# Antibody substitutions against an Actinomycetota cupin

A tryptophan in a loop near the N terminus stood out in the site on this target, a cupin domain-containing protein from Actinomycetota. The binder was an antibody Fv. All structures and outcomes here came from computational prediction, and real binding may differ.

Target sequence: MLIARTPQSNHAPQDWFTGDVWYEELIVAPEPFSLRMLSVHFAPGARSWWHTHPVEQVIHVTEGTALVQREGELVRAVAAGESVWFEPGVSHWHGAAPGTFMTHLAAQQADAAGETVAWLRPVTDAEYRAA

Starting Fv: VH: QVQLQQSDAELVKPGASVKISCKASGYTFTYSNMHWVKQKPEQGLEWIGYIVPKDDHTKYNEKFKGKATLTADKSSSTAYMQLNSLTSEDSAVYFCKMSLKGYWGQGTTLTVSS VL: DIVMTQSQKFMSTSLGNRVSVTCKASQNISNFLAWFQQKPGQSPKTLIYSASRRASGVPDRFTGSGSGTDFTLTINNVQSEDLAEYFCQQLYSAPLTFGGGTKLEIK

Here is the predicted structure of the unmutated complex.
């Protein structure tokens, strides 16, 4: 059993996010396991880049309204209390709806190479506003 | 057992081009980005850039734009770096490297000599 | 570009000692910092990622600490196989720059 306390808040890199984003690593399973859970905070209009996960990702919105988009689909809104599952290898992004903050939990695992995320490219303002 | 197997050492003339390969195994090639790093004894390690094999998106260190071209072949799980207009400054060991937790290739020594 | 500075180019120690290798970033990089070990004639090996997380197979005597701009790799109970050069790299913003390296010698 591992109890994680007092997680540090970190400002997310501009190479992976547009706008101001902070996150905490709430818990990371010890080796050889790779399950990790984060809390991620988005300022209004902030969002991740397009990215994939080699395994899978679940996000659960705890505050505000998220926007999410899977490659080839329209932008969708996700309310507080709702969850999204992202399948491996499929490009997606998530962020805060305009004019409000958003917080979500994220749960994800690493592949055999230890990779949890592959970052692709920024989400343009046009893509973001196409909601 | 992740492995990154790079092509053999190269000896080339100034002005030529070379293409270094990095064959990946032990993971799904399209699920991780491939980085390239240059090492010279006097100058240490320099990040060249990465390629995203899923969609061929690339990011380059400005210093290497025009010098290096990164490509990937999904069918052979192989990343490539082409270096153009070679000079003695390009003589180095070149590594491919996976992202976080980074497995490194064994390195490819490039010698550019007159 | 984010400049990564390892102010100690060379360090010398004895077996069993504790040594600290430092790395300073020119701006806040949060915890996006990795440490690598390169033994003579070998490719680099990842020791630490996310500033403080040990890579698989890395002995407990290697620890990483720091956040923001100041980072430390600590080697406790130095062993003869720790003879190597140690590099930090920031993973916060491209270009993903390295420190200049620190060579550890064992008396």
């Amino acid at each position: 059993m591992l109890i994680a306390r007092t997680p540090q808040s970190n400002h997310a890199p501009q190479d992976w996010f547009t706008g101001d984003v902070w996150y905490e690593e709430l818990i990371v399973a010890p080796e050889p396991f790779s399950l990790r859970m984060l809390s991620v905070h988005f300022a209004p209009g902030a969002r991740s880049w397009w990215h994939t996960h080699p395994v899978e990702q679940v996000i659960h919105v705890t505050e505000g309204t998220a926007l999410v988009q899977r490659e080839g689909e329209l932008v969708r809104a996700v309310a507080a209390g709702e969850s999204v599952w992202f399948e491996p290898g499929v490009s997606h992004w998530h962020g805060a709806a305009p004019g409000t903050f958003m917080t979500h939990l994220a749960a994800q695992q690493a592949d055999a190479a230890g990779e949890t995320v592959a970052w692709l490219r920024p989400v343009t303002d046009a893509e973001y506003r196409a909601a | 057992q992740v492995q990154l197997q790079q092509s053999d050492a190269e000896l080339v003339k100034p002005g030529a081009s070379v293409k270094i390969s990095c064959k990946a195994s032990g993971y799904t090639f399209t699920y991780s980005n491939m980085h390239w790093v240059k090492q010279k004894p006097e100058q240490g390690l320099e990040w060249i850039g990465y390629i995203v094999p899923k969609d061929d998106h690339t990011k380059y260190n400005e210093k290497f734009k025009g010098k290096a071209t990164l490509t990937a072949d999904k069918s052979s799980s192989t990343a490539y770096m082409q270096l153009n207009s070679l000079t003695s400054e390009d003589s180095a060991v070149y590594f491919c490297k996976m992202s976080l937790k980074g497995y490194w290739g064994q390195g490819t020594t490039l010698t550019v000599s007159s | 570009d984010i400049v990564m500075t390892q102010s100690q180019k060379f360090m010398s120690t004895s077996l069993g000692n504790r040594v600290s290798v430092t790395c300073k970033a020119s701006q806040n990089i949060s915890n996006f910092l990795a440490w690598f070990q390169q033994k003579p004639g070998q490719s680099p090996k990842t020791l630490i990622y996310s500033a403080s997380r040990r890579a698989s197979g890395v002995p407990d005597r290697f620890t990483g600490s720091g956040s923001g701009t100041d980072f430390t790799l600590t080697i406790n109970n130095v062993q003869s196989e720790d003879l190597a050069e140690y590099f930090c790299q920031q993973l916060y913003s491209a270009p993903l720059t390295f420190g200049g390296g620190t060579k550890l010698e064992i008396k």

That tryptophan, W16, belonged to a surface of loops and strands that also included Y23, E115 and L120. Binder residues are marked VH or VL and numbered sequentially along each chain, while unmarked residues are the target's. Each trial was compared with the parent sequence, meaning the best design up to that point.

## Trial 1: VL N31G

VL N31, in CDR-L1, hydrogen-bonded to Y23 on a target strand. With glycine in its place, predicted binding was far weaker. The variant could not be placed on the target with confidence. Glycine removes the polar amide and loosens the backbone, and either effect may have unsettled the loop.

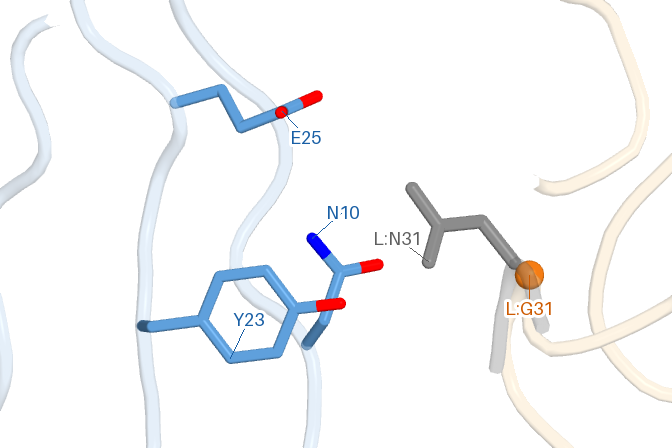
VL N31G near target N10, Y23 and E25, with the old side chain in gray, the new one in orange and target residues in blue. Here and below, any dashes link polar atoms that lie close in one sampled model; the text goes by what most predictions agree on, which may be fewer bonds.

## Trial 2: VH D55V

In CDR-H2, VH D55 rested against L120. Valine left predicted binding about the same, and the parent sequence was kept. It also rested against L120, although neighboring VH K54 lost its hydrogen bond to the G89 backbone. At this stage the contact apparently did not depend on charge.

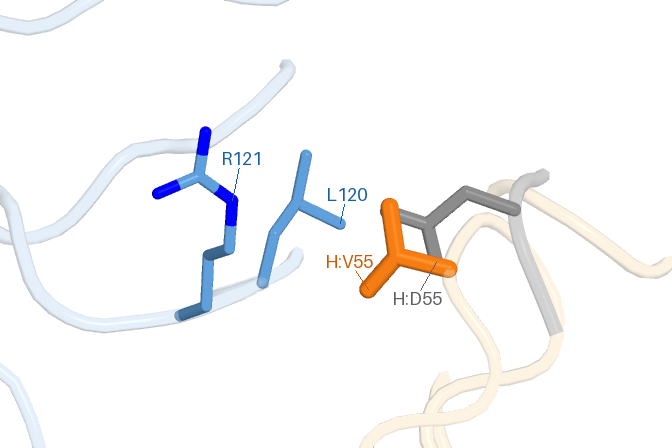
VH D55V beside target L120 and R121.

## Trial 3: VL Y49K

The framework residue VL Y49 only grazed E31. The lysine variant was a much poorer predicted binder and had no reliable pose, despite the prospect of pairing with that glutamate. So faint a contact does not explain the loss; the ring may have supported the surrounding binder loops.

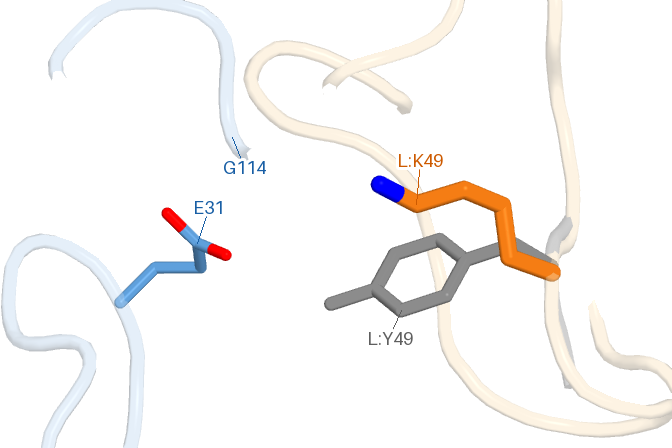
VL Y49K with target E31 and G114, the variant laid onto the earlier design's pose.

## Trial 4: VH Y31G

VH Y31, in CDR-H1, lay against P54, P88 and G89. Removing its side chain made little difference to predicted binding, and glycine was not adopted. The new residue merely brushed P54, E115 and A118, which suggested that the tyrosine's packing had contributed little overall.

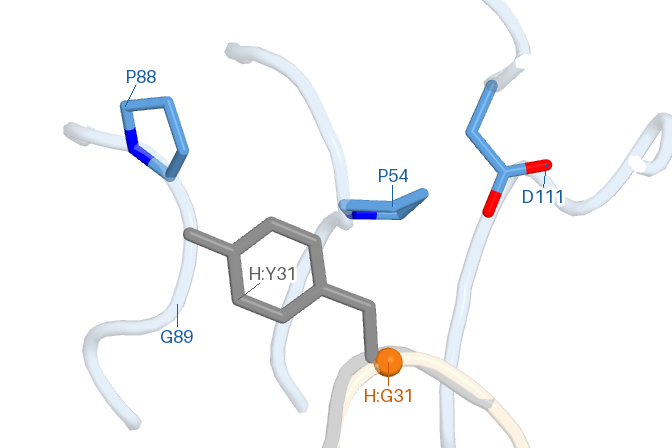
VH Y31G among target P54, P88, G89 and D111.

## Trial 5: VL S30N

VL S30, in CDR-L1, formed a hydrogen bond with N10. Asparagine was expected to enhance affinity, and this variant became the parent sequence.

VL N30 packed against N10 and hydrogen-bonded to Y23 and the H11 backbone. Its longer side chain, both donor and acceptor, probably helped by bridging a target loop and strand. VL R54 also gained a salt bridge and a backbone hydrogen bond with E31. Meanwhile VL N31 gave up its bond to Y23, VH V2 left A113, and VH D55 left L120.

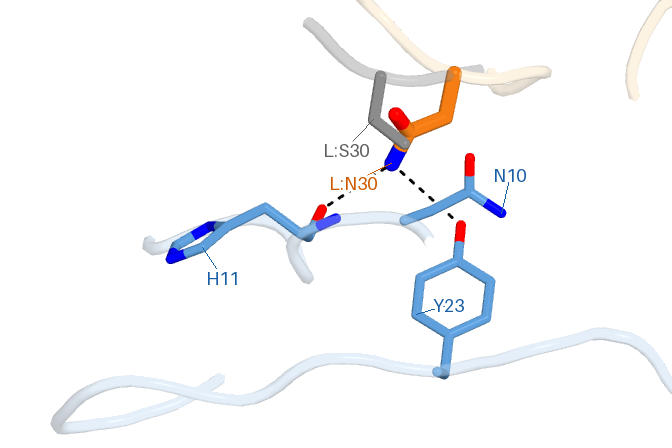
VL S30N with target N10, H11 and Y23.

## Trial 6: VH Y31H/H57W

VH Y31 still lay against P54, P88 and G89, while VH H57 in CDR-H2 packed against R121. Predicted binding was stronger with the pair of substitutions, and both were carried forward.

VH H31 touched G89, hydrogen-bonded to that residue's backbone, and used its own backbone to bond with T52. VH W57 spread across W49, R121 and P122, a patch suited to a broad aromatic ring. Nearby, VH Y50 gained a hydrogen bond to the L120 backbone, while VH K54 lost its contacts with T52 and G89. Neither substitution was tested alone, so the credit could not be divided.

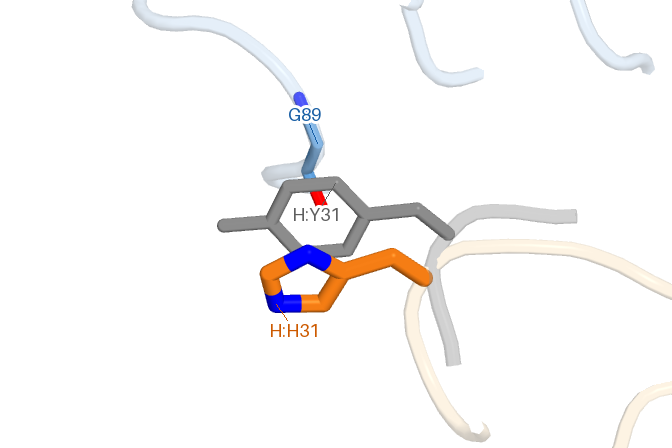
VH Y31H beside target G89, with the old binder laid onto the new pose.

## Trial 7: VL Y92L

The ring of VL Y92, in CDR-L3, sat against P13. Leucine gave a poorer predicted binder and was dropped. It still reached P13, but VL N30 lost its contacts with N10 and H11, and VL N31 lost a hydrogen bond to E25. The tyrosine may have helped position CDR-L1 as well as covering the proline.

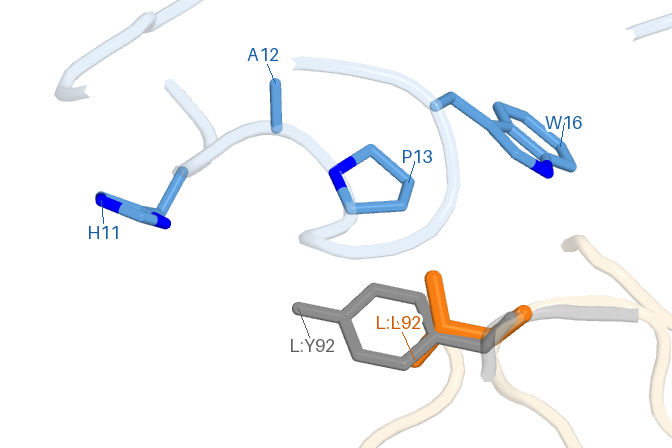
VL Y92L near target H11, A12, P13 and W16.

## Trial 8: VH S99D

VH S99, in CDR-H3, made only light contact with E115 and A118. Changing it to aspartate was expected to reduce affinity. The new carboxylate sat close to that of E115, making repulsion between like charges the likely cause. Serine stayed.

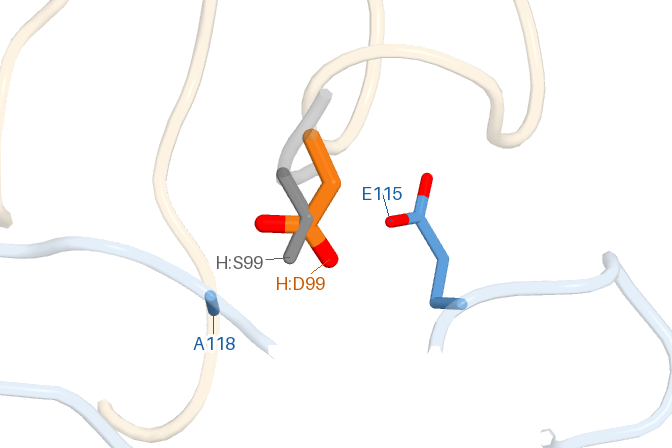
VH S99D near target E115 and A118.

## Trial 9: VL R53T/A94H

VL R53, in CDR-L2, packed against V28 and hydrogen-bonded to the backbones of A29 and F33. In CDR-L3, the backbone of VL A94 bonded to D15. Together the substitutions made predicted binding much weaker, and neither was kept.

VL H94 retained the backbone bond and added packing and hydrogen bonding with D15, but VL T53 had no lasting target contact. VL N30 also lost its bond to Y23, and VH H31 its bond to G89. Losing the arginine's reach was a plausible cause, though the histidine could have contributed.

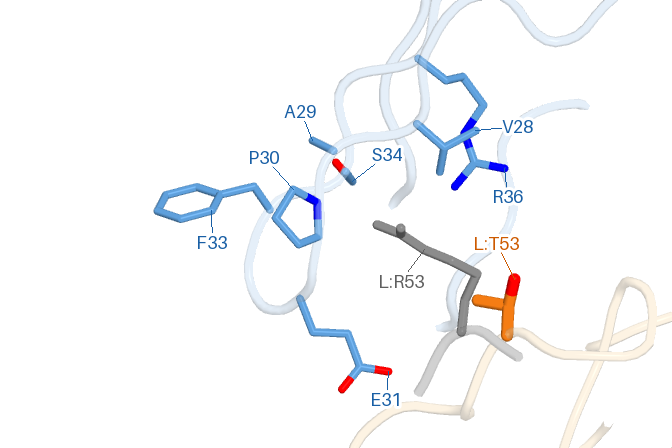
VL R53T facing target V28, A29, P30, E31, F33, S34 and R36.

## Trial 10: VH S32A

VH S32, in CDR-H1, had no consistent contact with the target in this parent sequence. Predicted binding was weaker with alanine, which was discarded. It made no steady contact either, so direct interactions did not explain the result. Losses elsewhere, including VL S56 against A112 and the bond from VL S93 to D15, hinted at a small shift in pose.

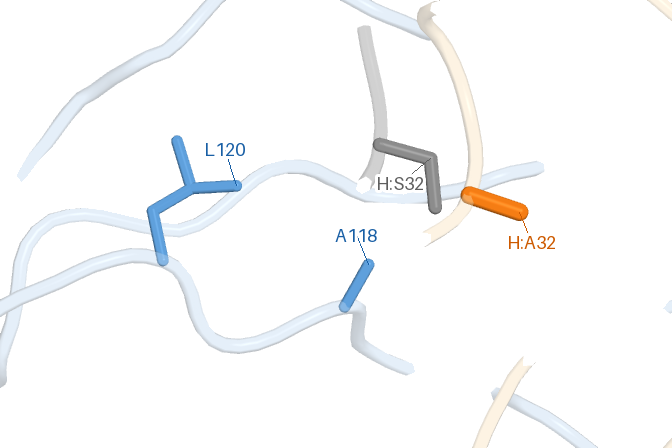
VH S32A near target A118 and L120.

## Trial 11: VH D55L

By now VH D55 formed a salt bridge with R121. The leucine variant was a poorer predicted binder, so aspartate remained. Leucine packed against L120 and R121 but could not pair with the charge. Hydrogen bonds from VH H31 to T52 and G89, and from VH Y50 to L120, also disappeared.

Valine had been tolerated here before the salt bridge appeared. The difference could reflect that changed setting, leucine's greater bulk, or both.

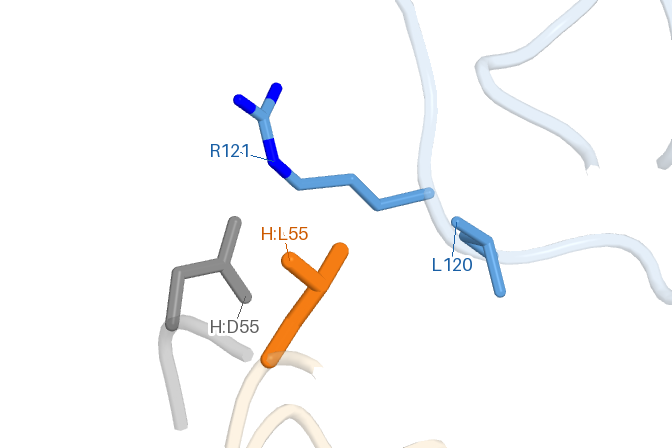
VH D55L against target L120 and R121.

## Trial 12: VH K101Y

VH K101, in CDR-H3, hydrogen-bonded to the G114 backbone, packed against E115 and bonded to E115 through its own backbone. Tyrosine produced a better predicted binder, which took over as the parent sequence.

VH Y101 kept both interactions with E115 but not the bond to G114. Elsewhere VH K59 gained a salt bridge with D15 and VL Y92 came against A12, while VH H31 lost its bond to G89. The local contacts did not account for the gain; the stiffer side chain may have seated the whole Fv more favorably.

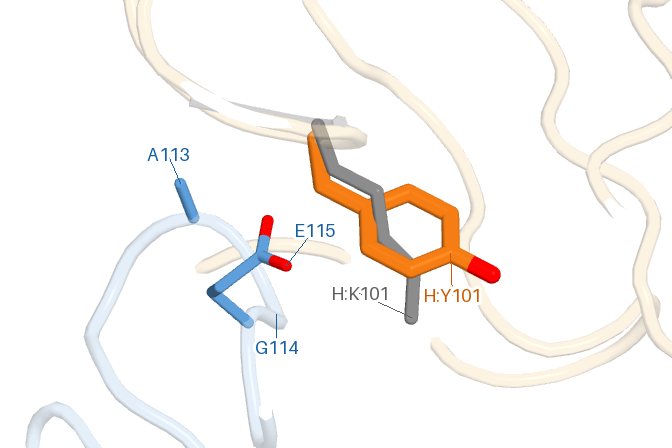
VH K101Y beside target A113, G114 and E115.

## Trial 13: VL S50Y/R53I

In CDR-L2, VL S50 scarcely reached R36, while VL R53 still held V28 and the backbones of A29 and F33. This pair was expected to reduce affinity sharply and was not retained.

VL Y50 packed against R36 and hydrogen-bonded to R36 and T116, but VL I53 only skimmed V28. VH K59 lost D15 and W49, and VL Y49 lost A110. As in trial 9, new contacts failed to rescue a variant lacking the arginine. That pointed toward VL R53, without ruling out crowding by the tyrosine.

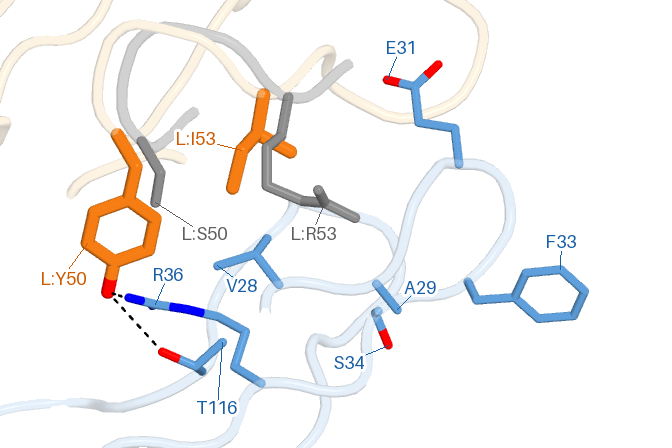
VL S50Y/R53I with target V28, A29, E31, F33, S34, R36 and T116.

## Trial 14: VH N33Y

VH N33, in CDR-H1, hydrogen-bonded to the backbone of W119 on a target strand. Predicted binding became far weaker with tyrosine, so asparagine stayed. The ring packed against A118 without making that bond, and the contacts of VH K59 with D15 and W49, and of VL Y49 with A110, were lost. A compact amide probably fitted the exposed backbone where a large ring could not.

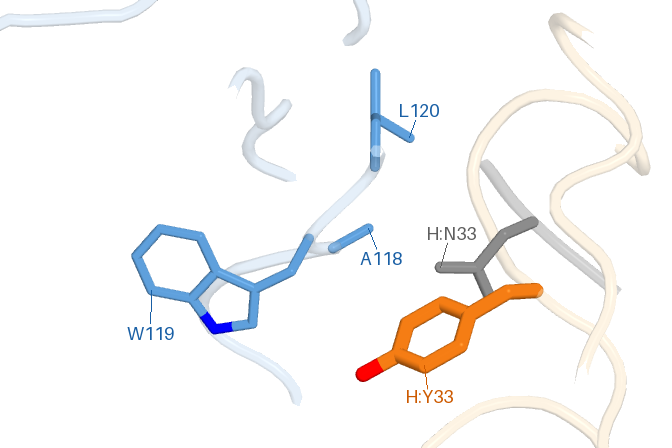
VH N33Y near target A118, W119 and L120.

## Trial 15: VH H31T

VH H31 packed against G89 and bonded to T52 through its own backbone. Threonine was about an equal predicted binder, and the parent sequence was unchanged. It preserved both interactions, suggesting that neither required the histidine ring.

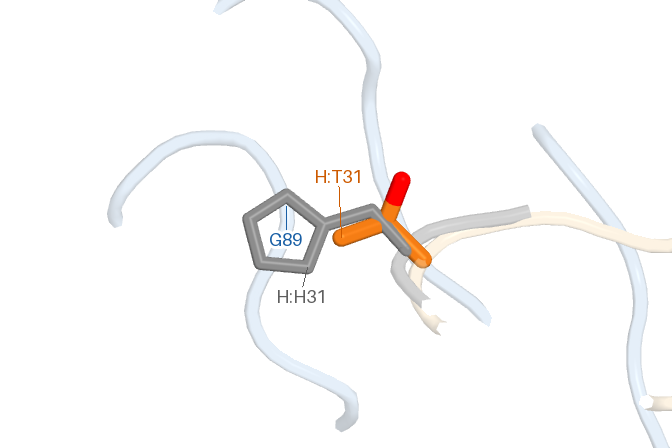
VH H31T beside target G89.

## Trial 16: VL S93N

VL S93, in CDR-L3, was only marginally in touch with D15. Asparagine was not expected to alter affinity appreciably, and serine was retained. The amide did form a hydrogen bond with the Q14 backbone, but that may only have repaid the cost of displacing water.

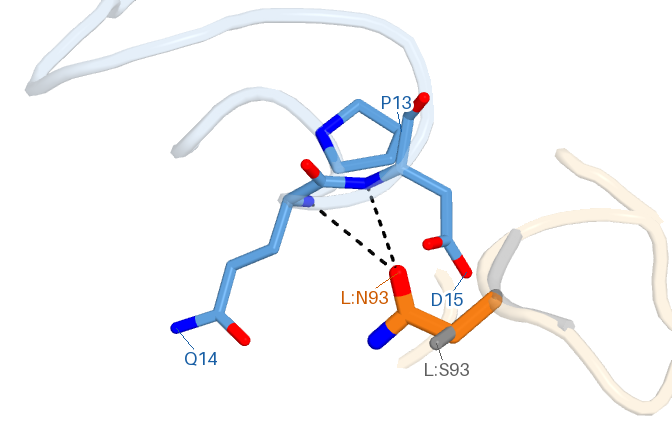
VL S93N along target P13, Q14 and D15.

## Trial 17: VH H31D

VH H31 again started with its packing against G89 and its backbone bond to T52. The aspartate variant was a far poorer predicted binder and was set aside. It kept the T52 bond but not the packing. VH K59 lost D15 and W49, and VH S99 lost a hydrogen bond to E115.

Since glycine had been tolerated in an earlier parent sequence, lost packing alone seemed an unlikely explanation. A negative charge may have been unwelcome on this part of the target, which includes E71 and E115.

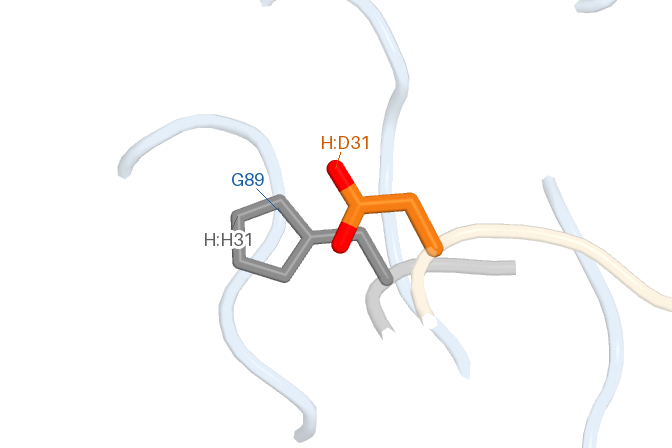
VH H31D beside target G89.

## The resulting design

The best design came from trial 12 and carried VH Y31H/H57W/K101Y with VL S30N. Its interface was modelled with confidence, and its predicted binding was far stronger than that of the starting Fv.

Final Fv: VH: QVQLQQSDAELVKPGASVKISCKASGYTFTHSNMHWVKQKPEQGLEWIGYIVPKDDWTKYNEKFKGKATLTADKSSSTAYMQLNSLTSEDSAVYFCKMSLYGYWGQGTTLTVSS VL: DIVMTQSQKFMSTSLGNRVSVTCKASQNINNFLAWFQQKPGQSPKTLIYSASRRASGVPDRFTGSGSGTDFTLTINNVQSEDLAEYFCQQLYSAPLTFGGGTKLEIK

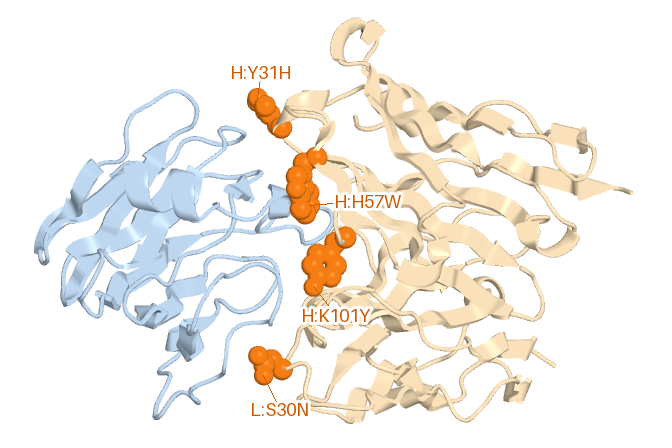
The whole final complex, with the target in pale blue, the binder in pale orange and side chains that differ from the start as orange spheres.

## What the target asks of a binder

On the light chain, the predictions favored asparagines at VL 30 and VL 31 to meet the polar groups of H11, Y23 and E25. They preferred tyrosine at VL 92, over A12 and P13, and at VL 49, beside A110 and G114. W16 was covered by VH Y50 and VL L96, which were never varied. The long, hydrogen-bonding VL R53 appeared well matched to the backbone at A29 and F33, although it was only replaced in paired substitutions.

On the heavy chain, they favored a compact amide at VH 33 for the W119 backbone, aspartate at VH 55 opposite R121, and tyrosine at VH 101 against E115. Serine was the preferred residue at VH 32 and VH 99. Tryptophan at VH 57 covered W49, R121 and P122, with its benefit seen only alongside VH Y31H. VH 31 accepted varied uncharged residues.

The predictions argued against acids at VH 31 or VH 99, a large ring at VH 33, glycine at VL 31 and lysine at VL 49. They also disfavored trading established polar interactions for hydrophobic packing, as VH N33Y and VH D55L did.